The binder covered a largely helical surface of a Sel1 repeat family protein from Neisseria sp. 3986. Its first helix lay on a patch of aromatic and aliphatic side chains edged with acidic ones, while its second ran from an alanine- and leucine-rich segment to a more polar region. All structures and outcomes here were predicted by computation, and none was tested in an experiment.

Target sequence: MNFTPRKLLAPAAAALLCLSAPAPAGPADFKAAETAYESGNYTETFRLLLPEAGQGDAVAQYLIGVKYMTGDGVPQDYGQALTWFRKAAEQGAAIAQITIGAMYFSGEGVPQDFAQAFTWYRKAAEQGVARAQYSIGTMYALGKGVQQDFGQARFWLQKAAQNKNQEARNAALSALNDLNQMGR

Starting minibinder, 90 residues: DIYKFITSFLFAAKILLQKNPDMDEEEKDVLEDFGEFLIDIFSFDFDHDDDESDKYKFRKSLAKSFLESDNPVEDIVKNWDKLKKAFKND

Folding the sequences together gives this model.
């Protein structure tokens, strides 16, 4: 029986942005939110995005999370930021998964937790996002949040090195060279 | 500030999809590749290396112009044809 892996059929076109998610609210509210944002009216931006986010638009959920993280248009609240980022991330928005991973990795807005950072970065890495593949590759190399495993480090860094984005490729190749210099 | 720019990009992407409801997968890949490029330039060290290709220089220059813009959302939307040229694989 021939098996066709799903990841070979499409690049992660919707994975980063979740652009194909249903948009049950009227598109005029999202356009109005953009207008408020460009004019610097962040309170209005937040007010207009919230119904879209509440109806499940992953981009709106992510942007509400950003507003809570930065305190633009709403008082800063990292707990609320994480709640909204998780909603978008659970819909497969890789940008939200990477953001949550970075929050746990740095300890910004949450206590630092490398195991949680690894879990969230891995979700994005499995969607083909080179930044996340690089992150979990280096976490395996250093034993951060996961048992050190140079074989897994090399595997994920090699995946990141195949990315069409030159910056991700160069960073991954440099990390692979560092492993080679260590005899690993 | 990466979050400010990511916000502008996401708004621009939603507007472009609304203006082009028949956007094909290659064009959606341009949006994804541009978004990932932005994440990468904020995530990785940027050296002034001689080895930068002309295409990479074009992408970097275009992203920098949006970062410095007073109206990044509008500028991204207006420059959609340039984005396609910069991030299209052929």
């Amino acid at each position: 029986m021939n098996f066709t892996p799903r990841k070979l059929l499409a690049p992660a076109a919707a994975a980063l942005l979740c652009l194909s998610a249903p948009a049950p609210a009227g598109p005029a509210d999202f356009k109005a939110a953009e207008t408020a944002y460009e004019s610097g009216n962040y309170t209005e931006t937040f007010r207009l995005l919230l119904p879209e986010a509440g109806q499940g638009d992953a981009v709106a959920q992510y942007l509400i999370g950003v507003k809570y993280m930065t305190g633009d248009g709403v008082p800063q609240d990292y707990g609320q930021a994480l709640t909204w980022f998780r909603k978008a991330a659970e819909q497969g928005a890789a940008i939200a998964q990477i953001t949550i991973g970075a929050m746990y990795f740095s300890g910004e807005g949450v206590p630092q937790d490398f195991a949680q950072a690894f879990t969230w970065y891995r979700k994005a890495a499995e969607q083909g996002v080179a930044r996340a593949q690089y992150s979990i590759g280096t976490m395996y190399a250093l034993g951060k949040g996961v048992q050190q495993d140079f074989g897994q480090a090399r595997f994920w860094l090699q995946k990141a090195a195949q990315n069409k984005n030159q910056e991700a490729r160069n960073a991954a190749l440099s990390a692979l060279n560092d492993l080679n210099q260590m005899g690993r | 500030d990466i979050y400010k720019f990511i916000t502008s990009f996401l708004f621009a992407a939603k507007i472009l999809l609304q203006k082009n409801p028949d956007m094909d997968e290659e064009e959606k890949d341009v949006l994804e590749d541009f978004g990932e490029f932005l994440i990468d330039i904020f995530s990785f060290d940027f050296d002034h290396d001689d080895d930068e290709s002309d295409k990479y220089k074009f992408r970097k220059s275009l992203a920098k112009s949006f970062l410095e813009s007073d109206n990044p959302v509008e500028d991204i939307v207006k420059n959609w044809d340039k984005l396609k040229k910069a991030f299209k694989n052929d």

Each design was made from the parent sequence, meaning the best binder so far, and its substitutions were carried forward only if it ranked higher.

## Design 1: K4S, K14E, E36D

With K4S, K14E and E36D applied, predicted binding was greatly reduced. Binder K14 had formed a salt bridge with target D57, and reversing its charge removed that pairing. The shorter binder D36 hydrogen-bonded to the backbone of target A14 instead of A130, and the binder shifted. Binder S4 kept the backbone hydrogen bond to target Y37, making it the least likely culprit.

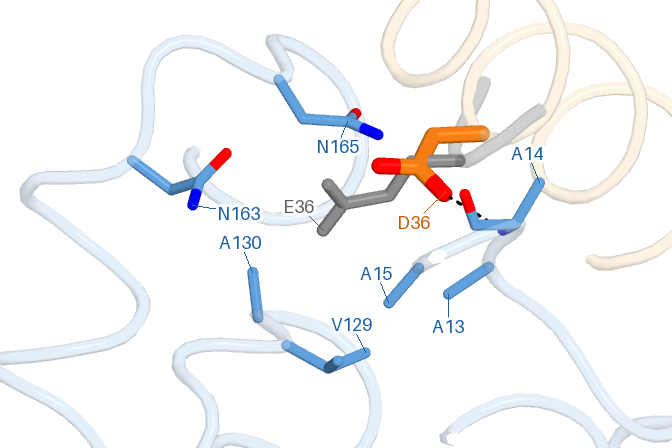
Binder E36D near target A14 and A130, with the old side chain gray, the new one orange and target residues blue. In every panel, a dashed line is a polar contact in that particular model; some don't hold up in repeat predictions, and the text doesn't count them.

## Design 2: Y3I, L10V, P72N, E74H

Benchmarked against the parent sequence, the Y3I, L10V, P72N, E74H variant ranked far lower for predicted binding. It could not be placed reliably on the target. Binder Y3 had rested on target V66 and M69, and binder L10 among target L17, V59, Y62 and L63. Smaller, beta-branched replacements may have fitted these sites poorly.

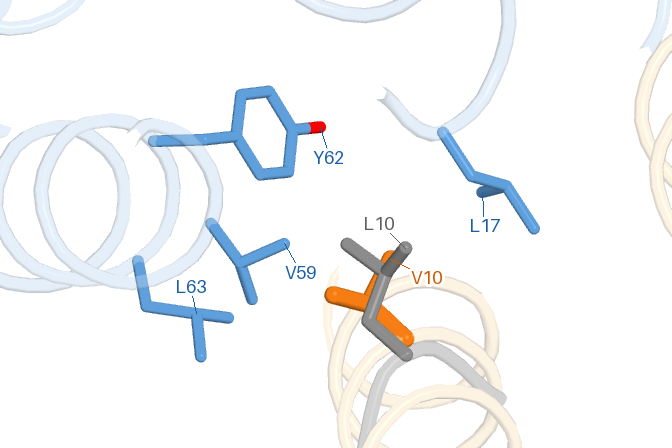
Binder L10V among target L17, V59, Y62 and L63.

## Design 3: K14I, I39F, Y56R

The verdict on K14I, I39F and Y56R was much worse predicted binding. Binder I14 still touched target F30 and V59 but had no charge to pair with D57. Binder F39 kept target I95 while exchanging L16 and R131 for I98. A new salt bridge from binder R56 to target E167 apparently could not compensate.

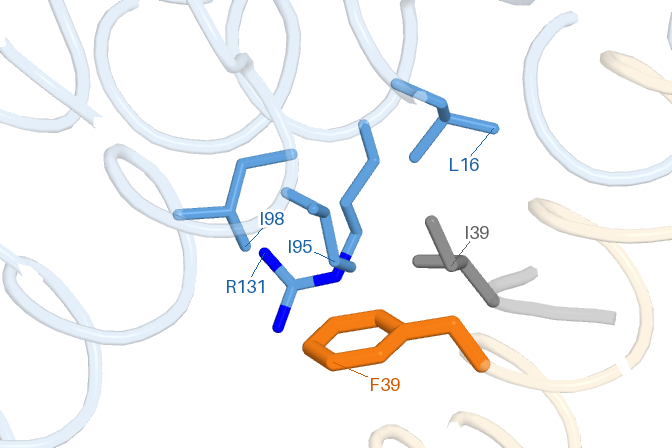
Binder I39F with target L16, I95, I98 and R131.

## Design 4: F11N, D33L, E74Q, N89D

Evaluated with F11N, D33L, E74Q and N89D, the binder was predicted to bind far more weakly, and no dependable complex emerged. Binder F11, on helix 1, had filled a mostly hydrophobic target pocket including F30, Y37, L49 and L63, probably a poor home for polar asparagine. D33L also removed the charge that had paired with target K164.

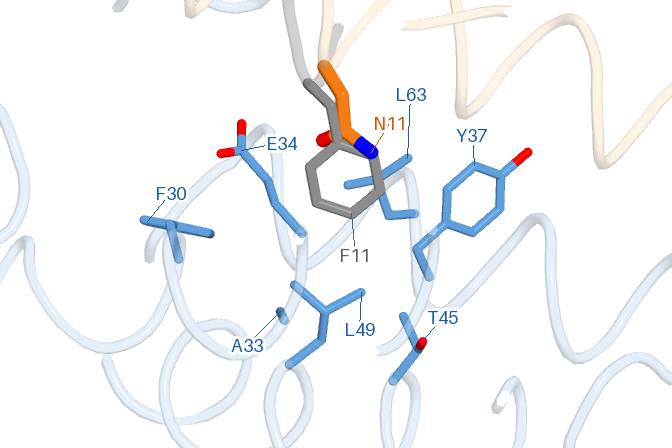
Binder F11N with target F30, Y37, L49 and L63.

## Design 5: I6Y, L10E, I15V, E32Y

With I6Y, L10E, I15V and E32Y, the binder was expected to bind much less tightly. Its placement was uncertain, leaving only the old contacts as clues. L10E plausibly did harm, since burying a carboxylate against target V59 and L63 would be costly. E32Y replaced a glutamate that had hydrogen-bonded to the backbone of target L16 and L17.

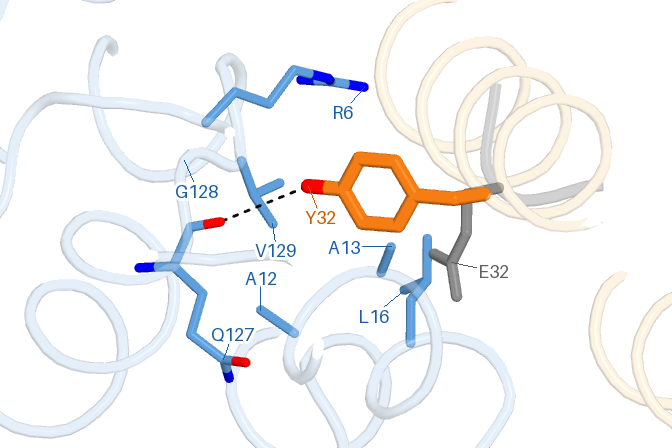
Binder E32Y near target A12, A13, L16 and V129.

## Design 6: Y3R, I15L, L31E, E36V

Applying Y3R, I15L, L31E and E36V sharply reduced modelled binding, with no trustworthy bound arrangement. Y3R put a charge where a ring had met nonpolar target V66 and M69, and valine's side chain could not reproduce binder E36's hydrogen bond to the target A130 backbone. Either may have contributed.

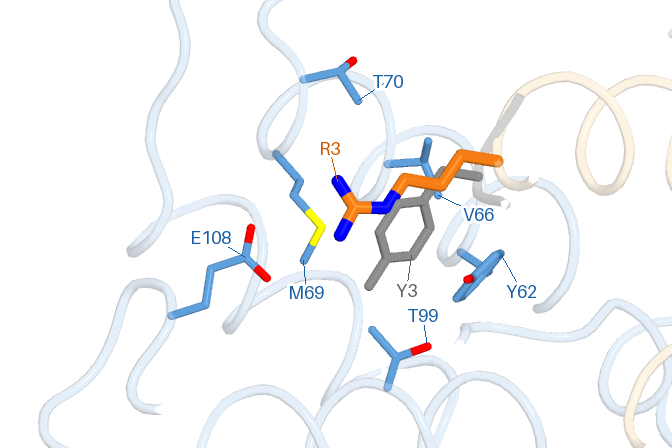
Binder Y3R near target V66, M69 and T70.

## Design 7: Y3F, L31F

Against the parent sequence, the Y3F, L31F variant ranked lower for predicted binding. Binder F3 kept target V66 and M69 and added T70, whereas binder F31 lost leucine's faint contact with target L17 and L19. The hydrogen bond from binder E36 to target A130 also disappeared, perhaps outweighing the extra packing.

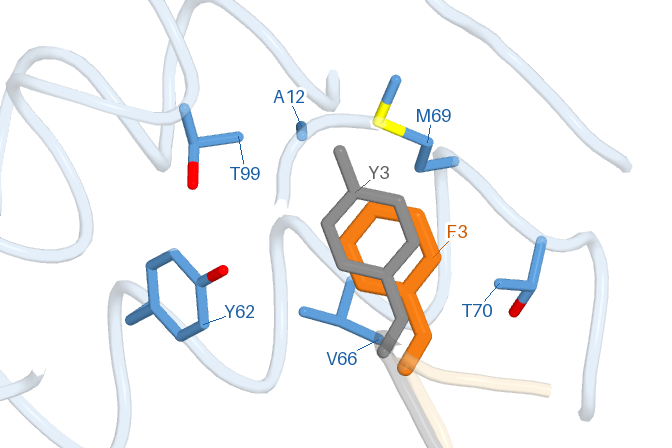
Binder Y3F beside target V66, M69 and T70.

## Design 8: G35N, V73Y

For G35N with V73Y, the prediction was much poorer binding. Binder V73, on helix 4, had nestled against target E34, Y37 and E38, with a backbone hydrogen bond to E38. Tyrosine only grazed target K31 and E34, suggesting it was too large for that spot. Binder N35 found no lasting partner.

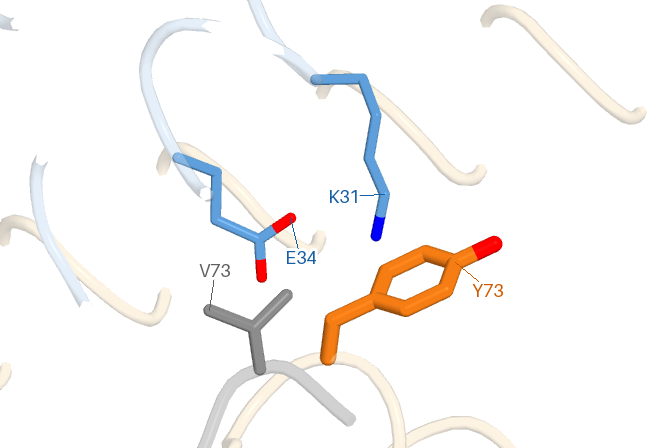
Binder V73Y near target K31 and E34, with the old binder laid onto the new pose.

## Design 9: E32W, E36K, F44M, S53Q

Carrying E32W, E36K, F44M and S53Q, this binder was computed to bind far more weakly than the parent sequence. Both helix 2 glutamates had hydrogen-bonded to target backbone. Their replacements merely leaned on the target around V129, and the binder moved. Binder M44 retained only target Y134 from phenylalanine's broad footprint, which had included R131, E167, A168 and A171.

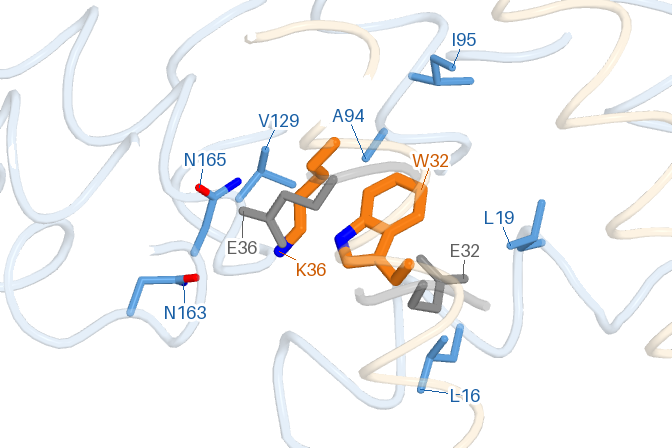
Binder E32W and E36K near target L16 and V129.

## Design 10: E32W, P72D

With E32W and P72D, the binder was expected to bind less tightly. Binder W32 lay against target A12, A15 and V129 without glutamate's hydrogen bonds to the backbone. Binder D72 brought a negative charge close to target E38, so repulsion may have added to the loss.

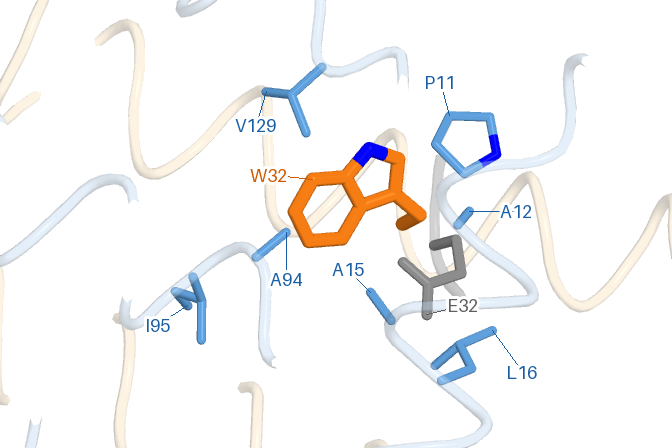
Binder E32W with target A12, A15, L16 and V129.

## Design 11: Y3M, A13G, E36K, F44V

With Y3M, A13G, E36K and F44V applied, predicted binding fell steeply. Binder M3 lost target M69, binder K36 lost the hydrogen bond to target A130, and binder V44 made no stable contact, probably for lack of reach. Binder K60 gained a salt bridge to target E167, evidently too little in return.

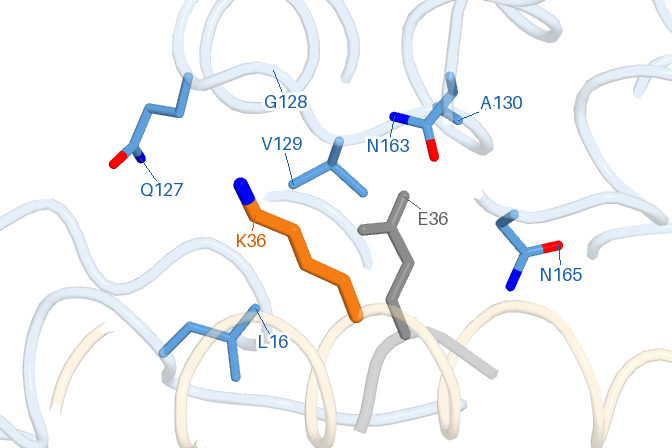
Binder E36K near target L16, V129 and A130.

## Design 12: F11L, E32S, D45G

Compared with the parent sequence, the F11L, E32S, D45G variant ranked higher for predicted binding and took its place. Binder L11 touched less of the pocket than phenylalanine but kept hydrophobic contact with target F30, Y37 and L63. Binder S32 hydrogen-bonded to the backbone of target A13, and a small neutral residue may have suited that nonpolar segment. Binder G45, in a loop, still only brushed target E167. No substitution could be credited alone.

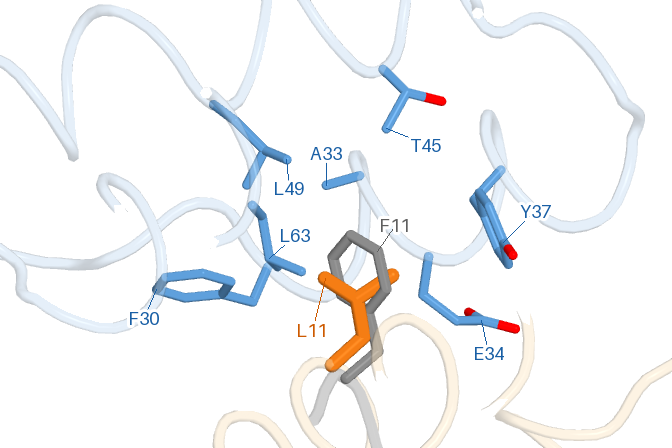
Binder F11L among target F30, Y37 and L63.

## Design 13: K28L, S32M, F44Y, Y56Q

The upshot of K28L, S32M, F44Y and Y56Q was about the same predicted binding, so the parent sequence stayed. Binder M32 traded a hydrogen bond for packing against target L16, and binder Q56 hydrogen-bonded to target N165 and the Q166 backbone. Binder Y44 lost target R131 and Y134, and binder L28 lost target L19. Gains and losses seemingly cancelled.

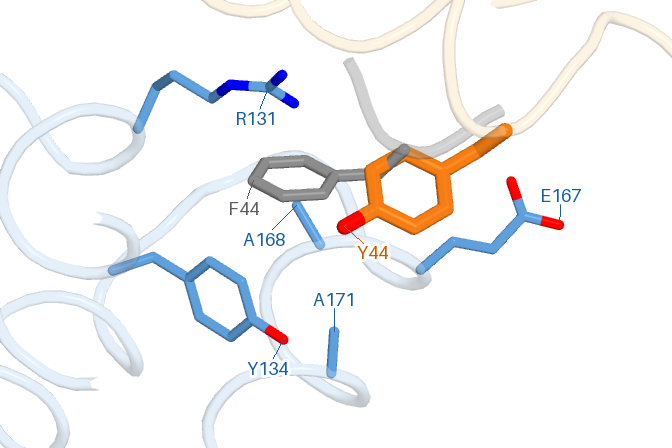
Binder F44Y with target R131, Y134, E167, A168 and A171.

## Design 14: K28V, L31I, F44Y, E52Q

Evaluated with K28V, L31I, F44Y and E52Q, the binder was predicted to bind more weakly. Binder V28 and I31 met target L19 and L17 respectively, but binder Y44 held only target E167 and A171. Binder E36 lost its hydrogen bonds and I39 parted from target R131, suggesting a less well seated helix 2.

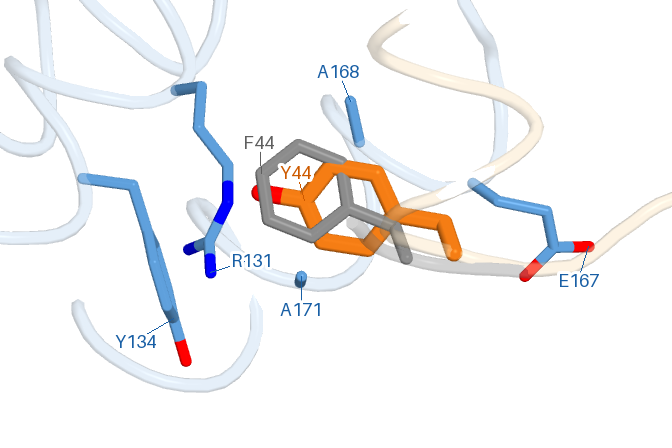
Binder F44Y near target R131, Y134, E167 and A171.

## Design 15: F44Y, R59W, V73I

With F44Y, R59W and V73I, looser binding was expected. Binder I73 preserved valine's contacts, and binder W59 had no consistent partner. Binder Y44 again lacked target R131 and Y134. Its hydroxyl may have repositioned the ring, although design 13 showed that a binder with this tyrosine could break even.

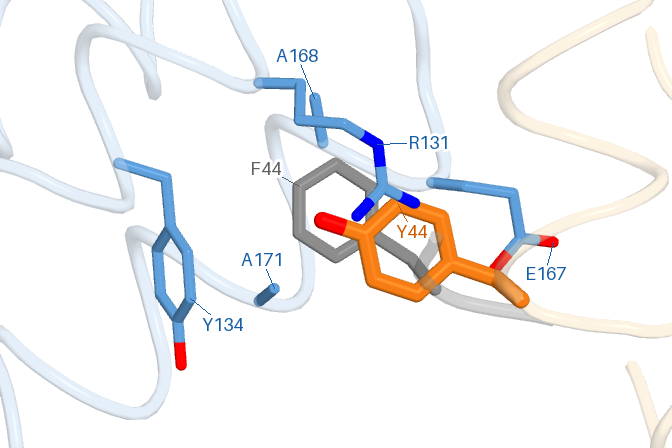
Binder F44Y beside target R131, Y134 and A168.

## Design 16: A12G, I15V, D40L, V73S

With A12G, I15V, D40L and V73S applied, predicted binding was enhanced, and this became the parent sequence. Binder D40 had hydrogen-bonded to target N165, whereas leucine packed against target R131, N165 and A168. Even polar side chains offer carbon surface, which probably suited it. Binder S73 added hydrogen bonds to target E34 and E38, while binder V15 kept isoleucine's partners and G12 hardly reached the target. The individual contributions remained unresolved.

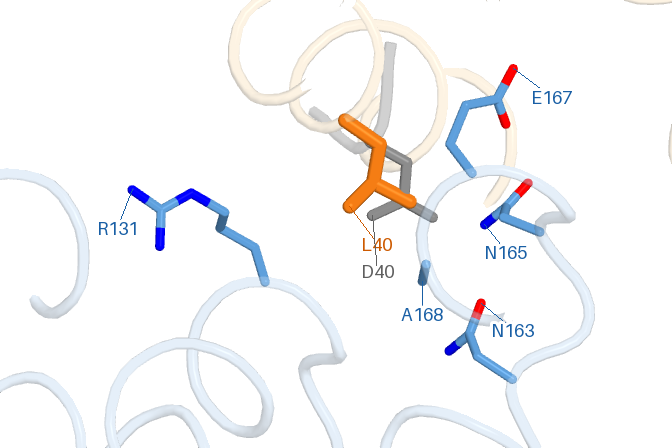
Binder D40L with target R131, N165 and A168.

## Design 17: A13W, E36G, L40V, D47Q

Benchmarked against the parent sequence, the A13W, E36G, L40V, D47Q variant ranked far lower for predicted binding. Binder G36 lost the hydrogen bond to target A130 and may have loosened helix 2. Binder V40 no longer reached target R131, and binder Q47 gave up hydrogen bonds to target Q166 and N170. New contact between binder W13 and target L16 did not rescue the design.

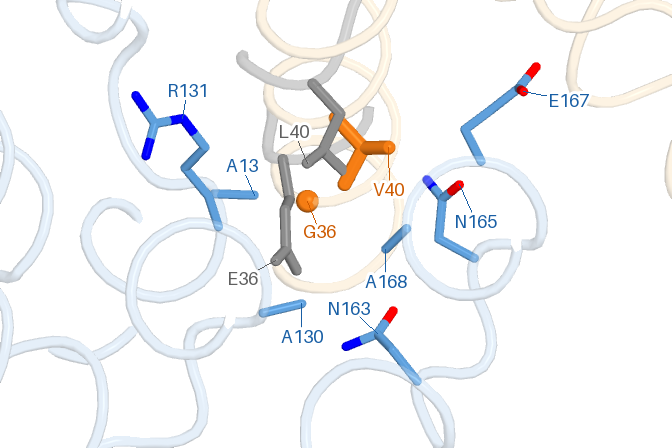
Binder L40V and E36G near target A130, R131 and N165.

## Design 18: D47S, E52D

For D47S with E52D, the answer was better predicted binding, and both loop substitutions were kept. Binder S47 retained the hydrogen bond to target Q166, lost that to N170 and gained a backbone hydrogen bond to E167. Removing a negative charge beside that glutamate may also have helped. Binder D52 hydrogen-bonded to target Q166, which the longer E52 had only skimmed.

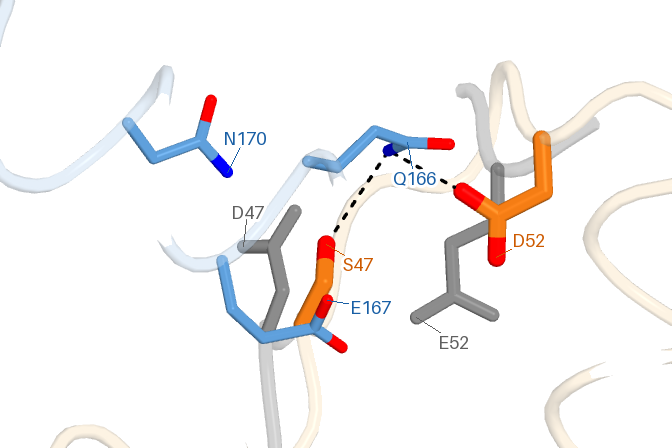
Binder D47S and E52D with target Q166, E167 and N170.

## The resulting binder

Design 18 was the best overall, with a confidently modelled interface and far better predicted binding than the start. It carried F11L, A12G, I15V, E32S, D40L, D45G, D47S, E52D and V73S.

Final sequence: DIYKFITSFLLGAKVLLQKNPDMDEEEKDVLSDFGEFLILIFSFGFSHDDDDSDKYKFRKSLAKSFLESDNPSEDIVKNWDKLKKAFKND

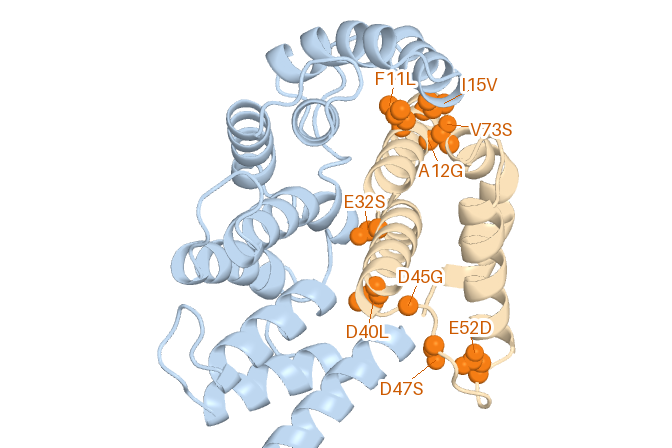
The final complex, with the target pale blue, the binder pale orange and side chains that differ from the start as orange spheres.

Because substitutions always came in groups, preferences at single positions remained inferences. On binder helix 1, the predictions favored tyrosine at 3 against target V66 and M69, leucines at 10 and 11 in the hydrophobic patch around target L63, and lysine at 14 to pair with target D57.

On binder helix 2, they favored serine at 32 and glutamate at 36 for hydrogen bonds to target backbone, aspartate at 33 opposite target K164, and isoleucine, leucine and phenylalanine at 39, 40 and 44 around target R131. Short polar side chains suited binder positions 47 and 52 beside target Q166, and 73 beside target E34 and E38.

The predictions went against designs that put polar residues at binder positions 10 or 11, large aromatics at 32 or 73, or smaller side chains at 44, and against those that replaced binder K14 or E36 or added negative charge beside target E38.